# Mutating a minibinder against bacterial thioredoxin

Target, bacterial thioredoxin: MMSTFIETEDTKFAENIKKDTGLALVLFKSEWCPSCKRLWPVAEKISNDYKNKVNFFWTDASKNLKIATEYGVLAIPTLILFKGGIEKARNIGYLTENDLRAFIDKNA

Starting binder, 81 residues: QNYEFKSAKDAIDYLLKLIKLKAESLFGLDAIYFAAKEGKEEYVEKLVRAIKKQYGKELDEEGIKALEIIYDAALEEIKNQ

The target site takes in W32 to R38, helical residues between A61 and E70, a loop from G72 to P77, and I92 to Y94. All structures and outcomes here are computed predictions that no experiment has checked.

Mutations are always in the binder. Each variant is built on and compared with the current lead, initially the starting design.

## F27I

Does F27I improve complementarity with the target?

Prediction: No, binding worsens. F27, in the binder's second helix, packs against target A61, S62, A75 and I76 and shares a backbone hydrogen bond with target L74. With isoleucine, no reliable bound arrangement emerges. The shorter, branched side chain probably cannot fill the ring's place. The mutation is dropped.

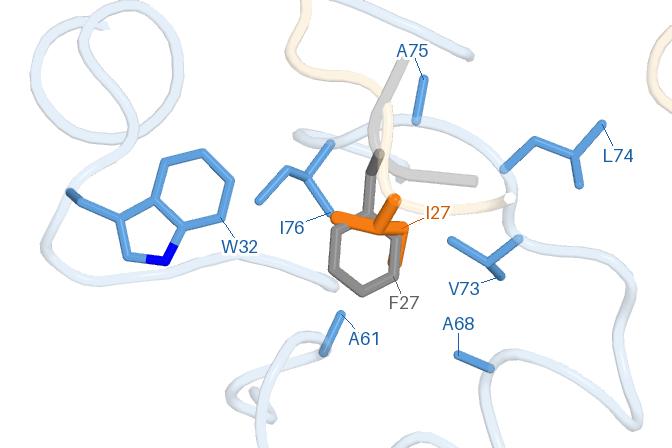
F27I near target A61, L74, A75 and I76, with the old side chain gray, the new one orange and target residues blue. In every panel, a dashed line is a polar contact in that particular model; the discussion ignores those that don't recur across predictions.

## G28V

Would I regret ordering G28V?

Prediction: Probably, as binding gets worse. G28, also in the second helix, makes a backbone hydrogen bond with target L74. The valine variant cannot be placed with confidence, perhaps because such a close approach leaves no room for a side chain. Glycine stays.

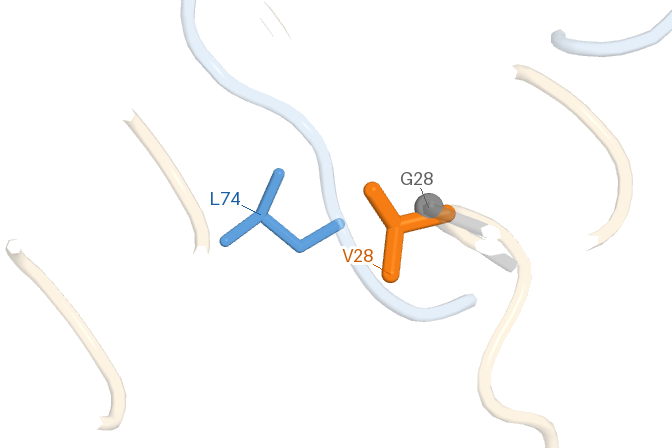
G28V beside target L74.

## E24R and F34V

Do E24R and F34V leave binding intact?

Prediction: No, they impair it severely. Binder loop residue E24 hydrogen-bonds to target S35 and forms a salt bridge with target R38, while F34, in the second helix, rests on target S62 and L65. The variant has no dependable docked position. Charge repulsion from arginine or lost packing from valine could be responsible. Neither is kept.

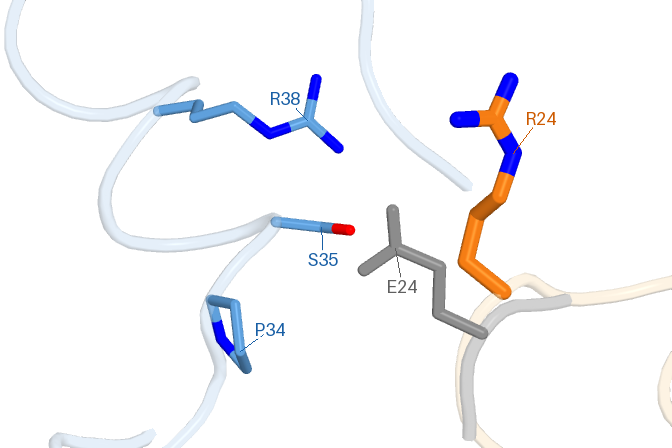
E24R near target P34, S35 and R38.

## Q1M and Y43F

Do Q1M and Y43F improve the fit?

Prediction: No, binding worsens. The binder's terminal Q1 only grazes target W32, while Y43, in the third helix, lies against target L65, K66 and T69. The variant's placement is uncertain, and the old contacts do not explain why such mild changes hurt. Both are dropped.

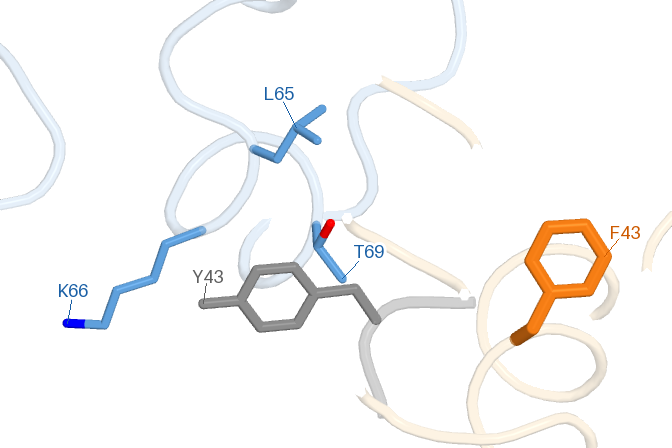
Y43F, overlaid on the earlier design's pose, beside target L65, K66 and T69.

## A23N and F34I

Is the pair A23N and F34I an order I'd regret?

Prediction: No, it improves binding greatly. Binder loop residue A23 only brushes target A75. N23 packs against target G93 and Y94, and its backbone hydrogen-bonds to target S35 and Y94. I34 retains phenylalanine's contacts with target S62 and L65. Binder E24 trades a hydrogen bond to S35 for packing on target A75 and I92, and binder N2 reaches target W32.

The loop seems better seated, though neither mutation can be credited alone. This variant becomes the current lead.

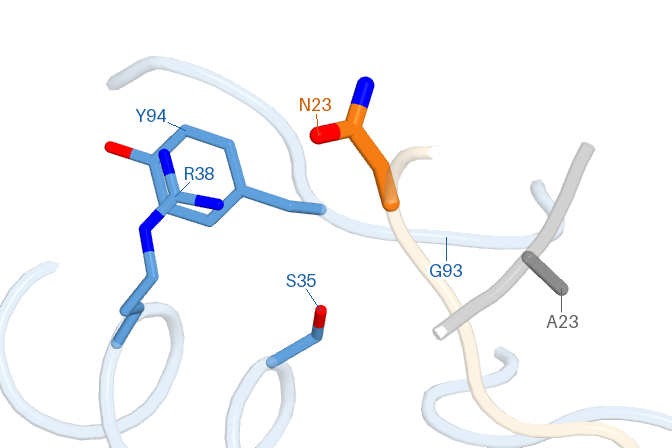
A23N near target S35, R38, G93 and Y94, with the old binder overlaid on the new pose.

## S25Y and F27L

Does binding survive S25Y and F27L?

Prediction: No, it is badly impaired. In the binder loop, Y25 keeps serine's contact with target W32 and backbone bond with target I76, and adds packing on I76. L27, however, loses phenylalanine's contacts with target A75 and I76. Binder N2, I34 and Y43 also lose packing. Crowding at 25 or underfilling at 27 may unsettle the interface. Both are dropped.

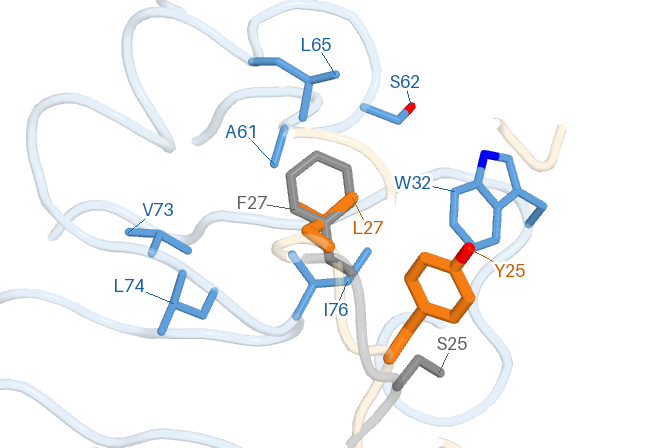
S25Y and F27L among target W32, A61, S62, L65, L74 and I76.

## E24W and D30E

Do E24W and D30E make the surfaces more complementary?

Prediction: No, binding worsens. Binder E24 packs on target A75, I92 and G93, but tryptophan retains only A75, suggesting that it fits poorly. In the second helix, E30 loses aspartate's contact with target W32, which binder N2 also leaves. Binder Q54 gains a hydrogen bond to the backbone of target G72, but the pair is not kept.

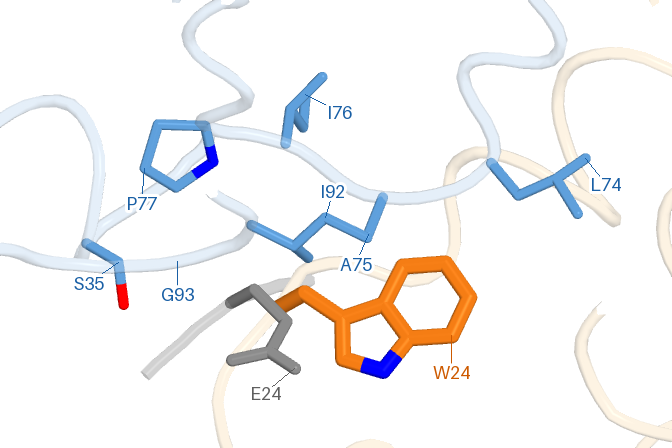
E24W near target A75, I92 and G93.

## E24A

Would I be sorry to have ordered E24A?

Prediction: No, it improves binding. Alanine replaces glutamate's packing with light touches on target S35, A75, I76, P77, I92 and G93, and binder Q54 gains the bond to target G72. E24 no longer has its salt bridge in the design being mutated, so removing a bulky, unpaired charge from this largely nonpolar spot plausibly helps. E24A joins the current lead.

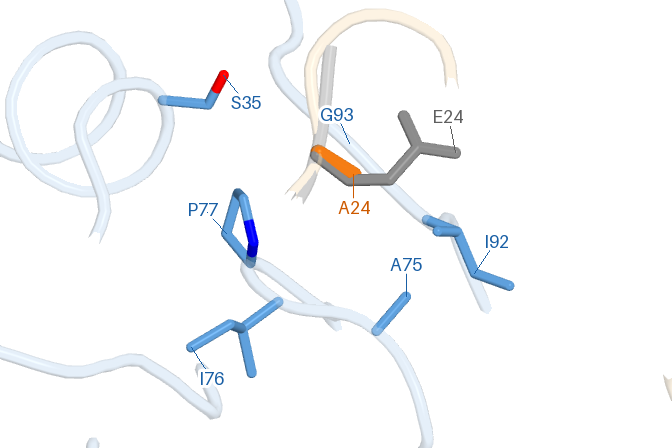
E24A among target S35, A75, I76, P77, I92 and G93.

## L16K and A50Y

Do L16K and A50Y preserve binding?

Prediction: Yes, and they improve it. Position 16, in the binder's first helix, has no lasting target contact either way. In the third helix, A50 touches only target L74, whereas tyrosine packs on T69, G72 and L74 and hydrogen-bonds to the backbone of T69. Binder N2 and D30 lose their packing on target W32. Tyrosine's reach is a plausible explanation, but it is not tested alone. Both mutations join the current lead.

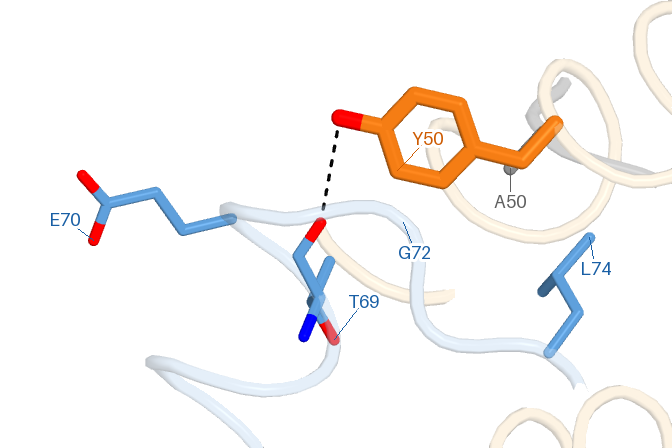
A50Y beside target T69, E70, G72 and L74.

## A24H and I51M

Do A24H and I51M give a better match to the target?

Prediction: No, binding worsens. Binder H24 presses on target A75, I92 and G93, where alanine sits lightly. M51, in the third helix, contacts target L74 as isoleucine does. Binder Y50 and Q54 lose their hydrogen bonds to the target backbone, suggesting that the helix shifts. Neither mutation is kept.

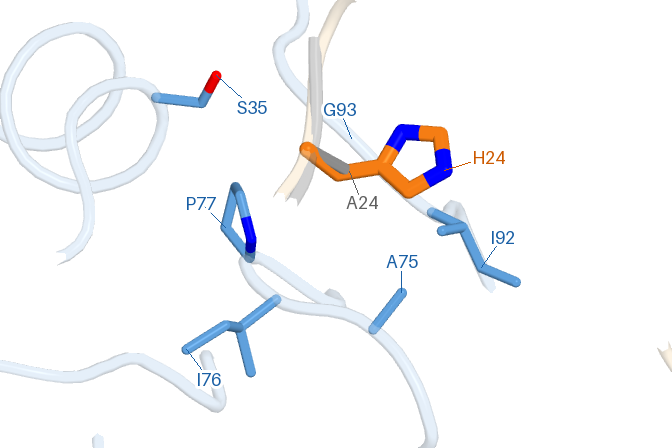
A24H near target A75, I92 and G93.

## N23S

Is N23S something I'd regret ordering?

Prediction: Not really, as binding is about the same. Serine loses the hydrogen bond that binder N23 now makes to target R38. It keeps the backbone bonds to target S35 and Y94 and the packing on Y94, so these probably matter more. The current lead retains N23.

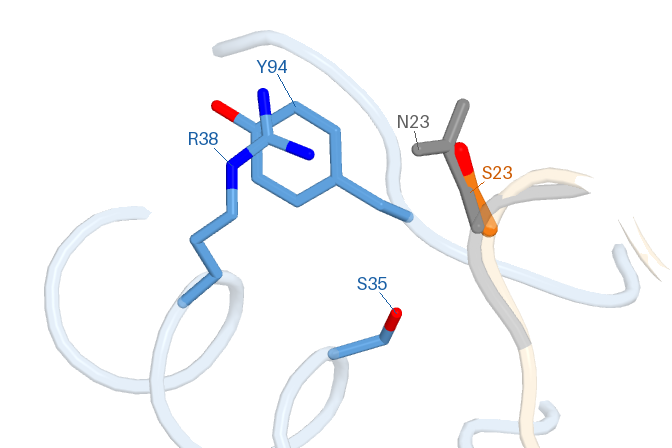
N23S near target S35, R38 and Y94.

## N23T and Q54M

Do N23T and Q54M leave binding intact?

Prediction: Yes, essentially untouched. Threonine also gives up target R38 but preserves the backbone bonds, and packs on target G93 and Y94. In the third helix, M54 loses glutamine's bond to target G72 while still contacting L74. Both side-chain bonds appear dispensable. The current lead is unchanged.

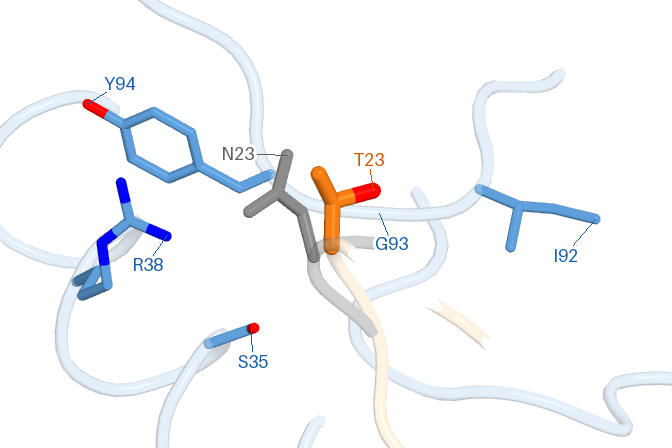
N23T near target S35, R38, G93 and Y94.

## I34R

Does I34R improve complementarity?

Prediction: No, binding worsens sharply. Binder I34 packs against target S62 and L65, while arginine keeps only L65. A long, charged side chain probably suits this spot much less than a hydrophobic one. Isoleucine stays.

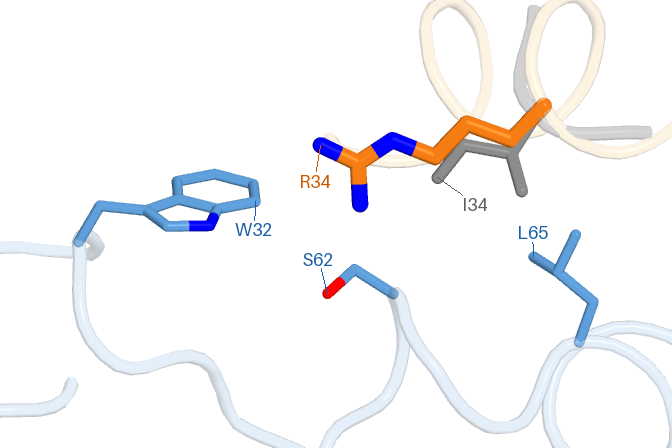
I34R near target W32, S62 and L65.

## Q54V

Would ordering Q54V be a cause for regret?

Prediction: Not really, since binding barely changes. Valine cannot make the binder's hydrogen bond to target G72, but still packs on target L74. As with methionine, nonpolar contact seems sufficient. The current lead keeps Q54.

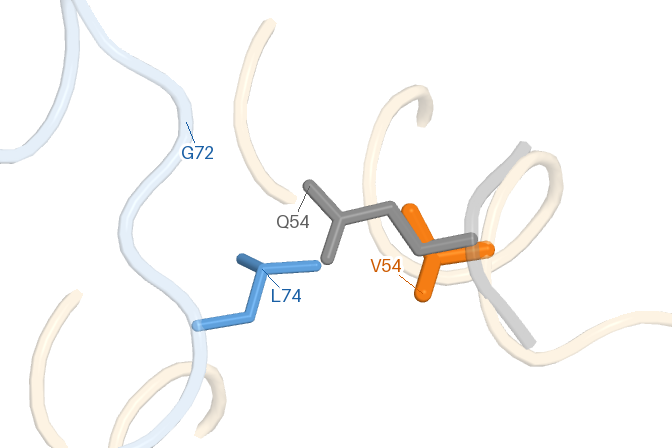
Q54V beside target G72 and L74.

## N23G and A24F

Does binding hold up with N23G and A24F?

Prediction: No, it is severely impaired. Binder N23 ties the loop to target S35, R38 and Y94, and A24 sits lightly near target A75 and I92. The variant finds no convincing bound position. Glycine may loosen the loop, phenylalanine may crowd it, or both. The pair is dropped.

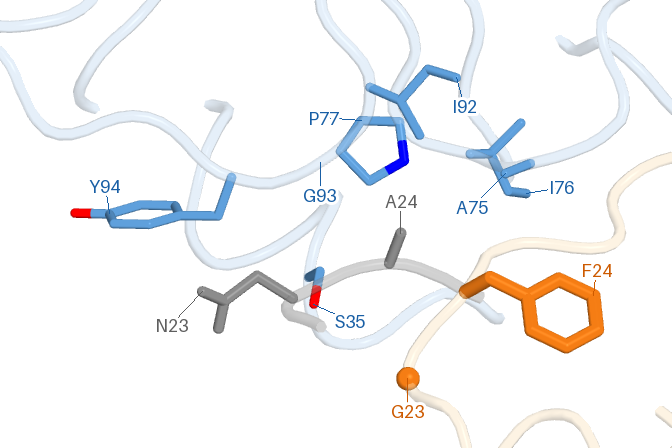
N23G and A24F, overlaid on the earlier design's pose, near target S35, A75, I92 and Y94.

## L26Y and Y43R

Do L26Y and Y43R improve the fit at the interface?

Prediction: No, binding worsens. Binder loop residue L26 skims target W32 and L74, while tyrosine packs on L74. R43 touches the same target residues as Y43, namely L65, K66 and T69. The contacts leave the decline unexplained, although a positive charge beside K66 may be unfavorable. Neither is kept.

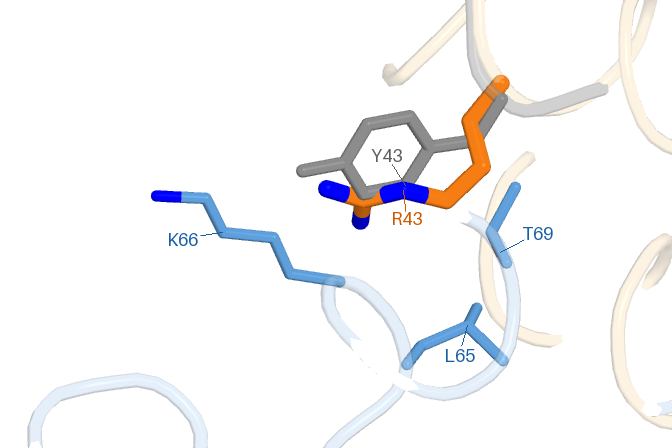
Y43R beside target L65, K66 and T69.

## D30L and I51Y

Would I regret ordering D30L with I51Y?

Prediction: Probably, because binding gets worse. Binder L30 packs on target W32, which aspartate only grazes, and Y51 keeps isoleucine's contact with target L74. Binder Y50 switches its hydrogen bond from the backbone of target T69 to that of E70. The larger neighbor may displace it, but the cause is not isolated. Both mutations are dropped.

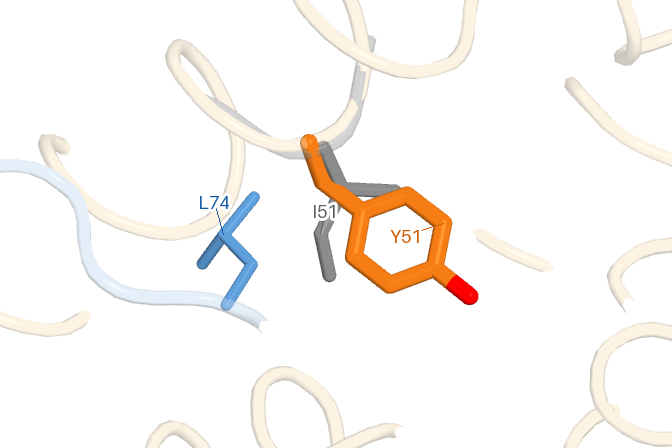
I51Y beside target L74.

## What this target wants from a binder

The best design carries L16K, A23N, E24A, F34I and A50Y, and is predicted to bind far better than the starting design.

Final binder: QNYEFKSAKDAIDYLKKLIKLKNASLFGLDAIYIAAKEGKEEYVEKLVRYIKKQYGKELDEEGIKALEIIYDAALEEIKNQ

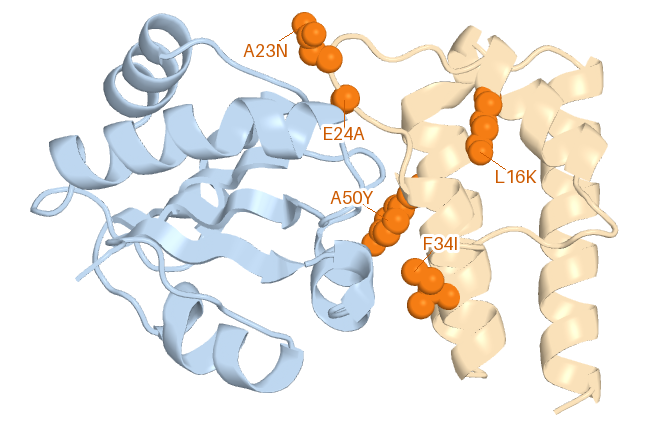
The final complex, with the target pale blue, the binder pale orange and side chains that differ from the start as orange spheres.

The predictions favor a binder anchored through its backbone: position 23 bonds to target S35 and Y94, S25 to target I76, and F27 and G28 to target L74. Asparagine, serine or threonine serves at 23. Alanine is favored at 24, phenylalanine at 27 and glycine at 28.

They also favor hydrophobic packing around the target's two leucines. Binder F27, I34 and Y43 cover L65, while Y50, I51, Q54 and Y55 surround L74. Binder Y43, K46, L47 and Y50 contact target T69. Position 54 tolerates valine or methionine.

The clearest changes to avoid, by prediction, are arginine at 34, isoleucine at 27 and valine at 28. Bulky residues at 24 and replacements for Y43 or I51 also fare poorly, though only ever alongside another mutation. Added contact is no guarantee of better predicted binding, and trimming a side chain can help.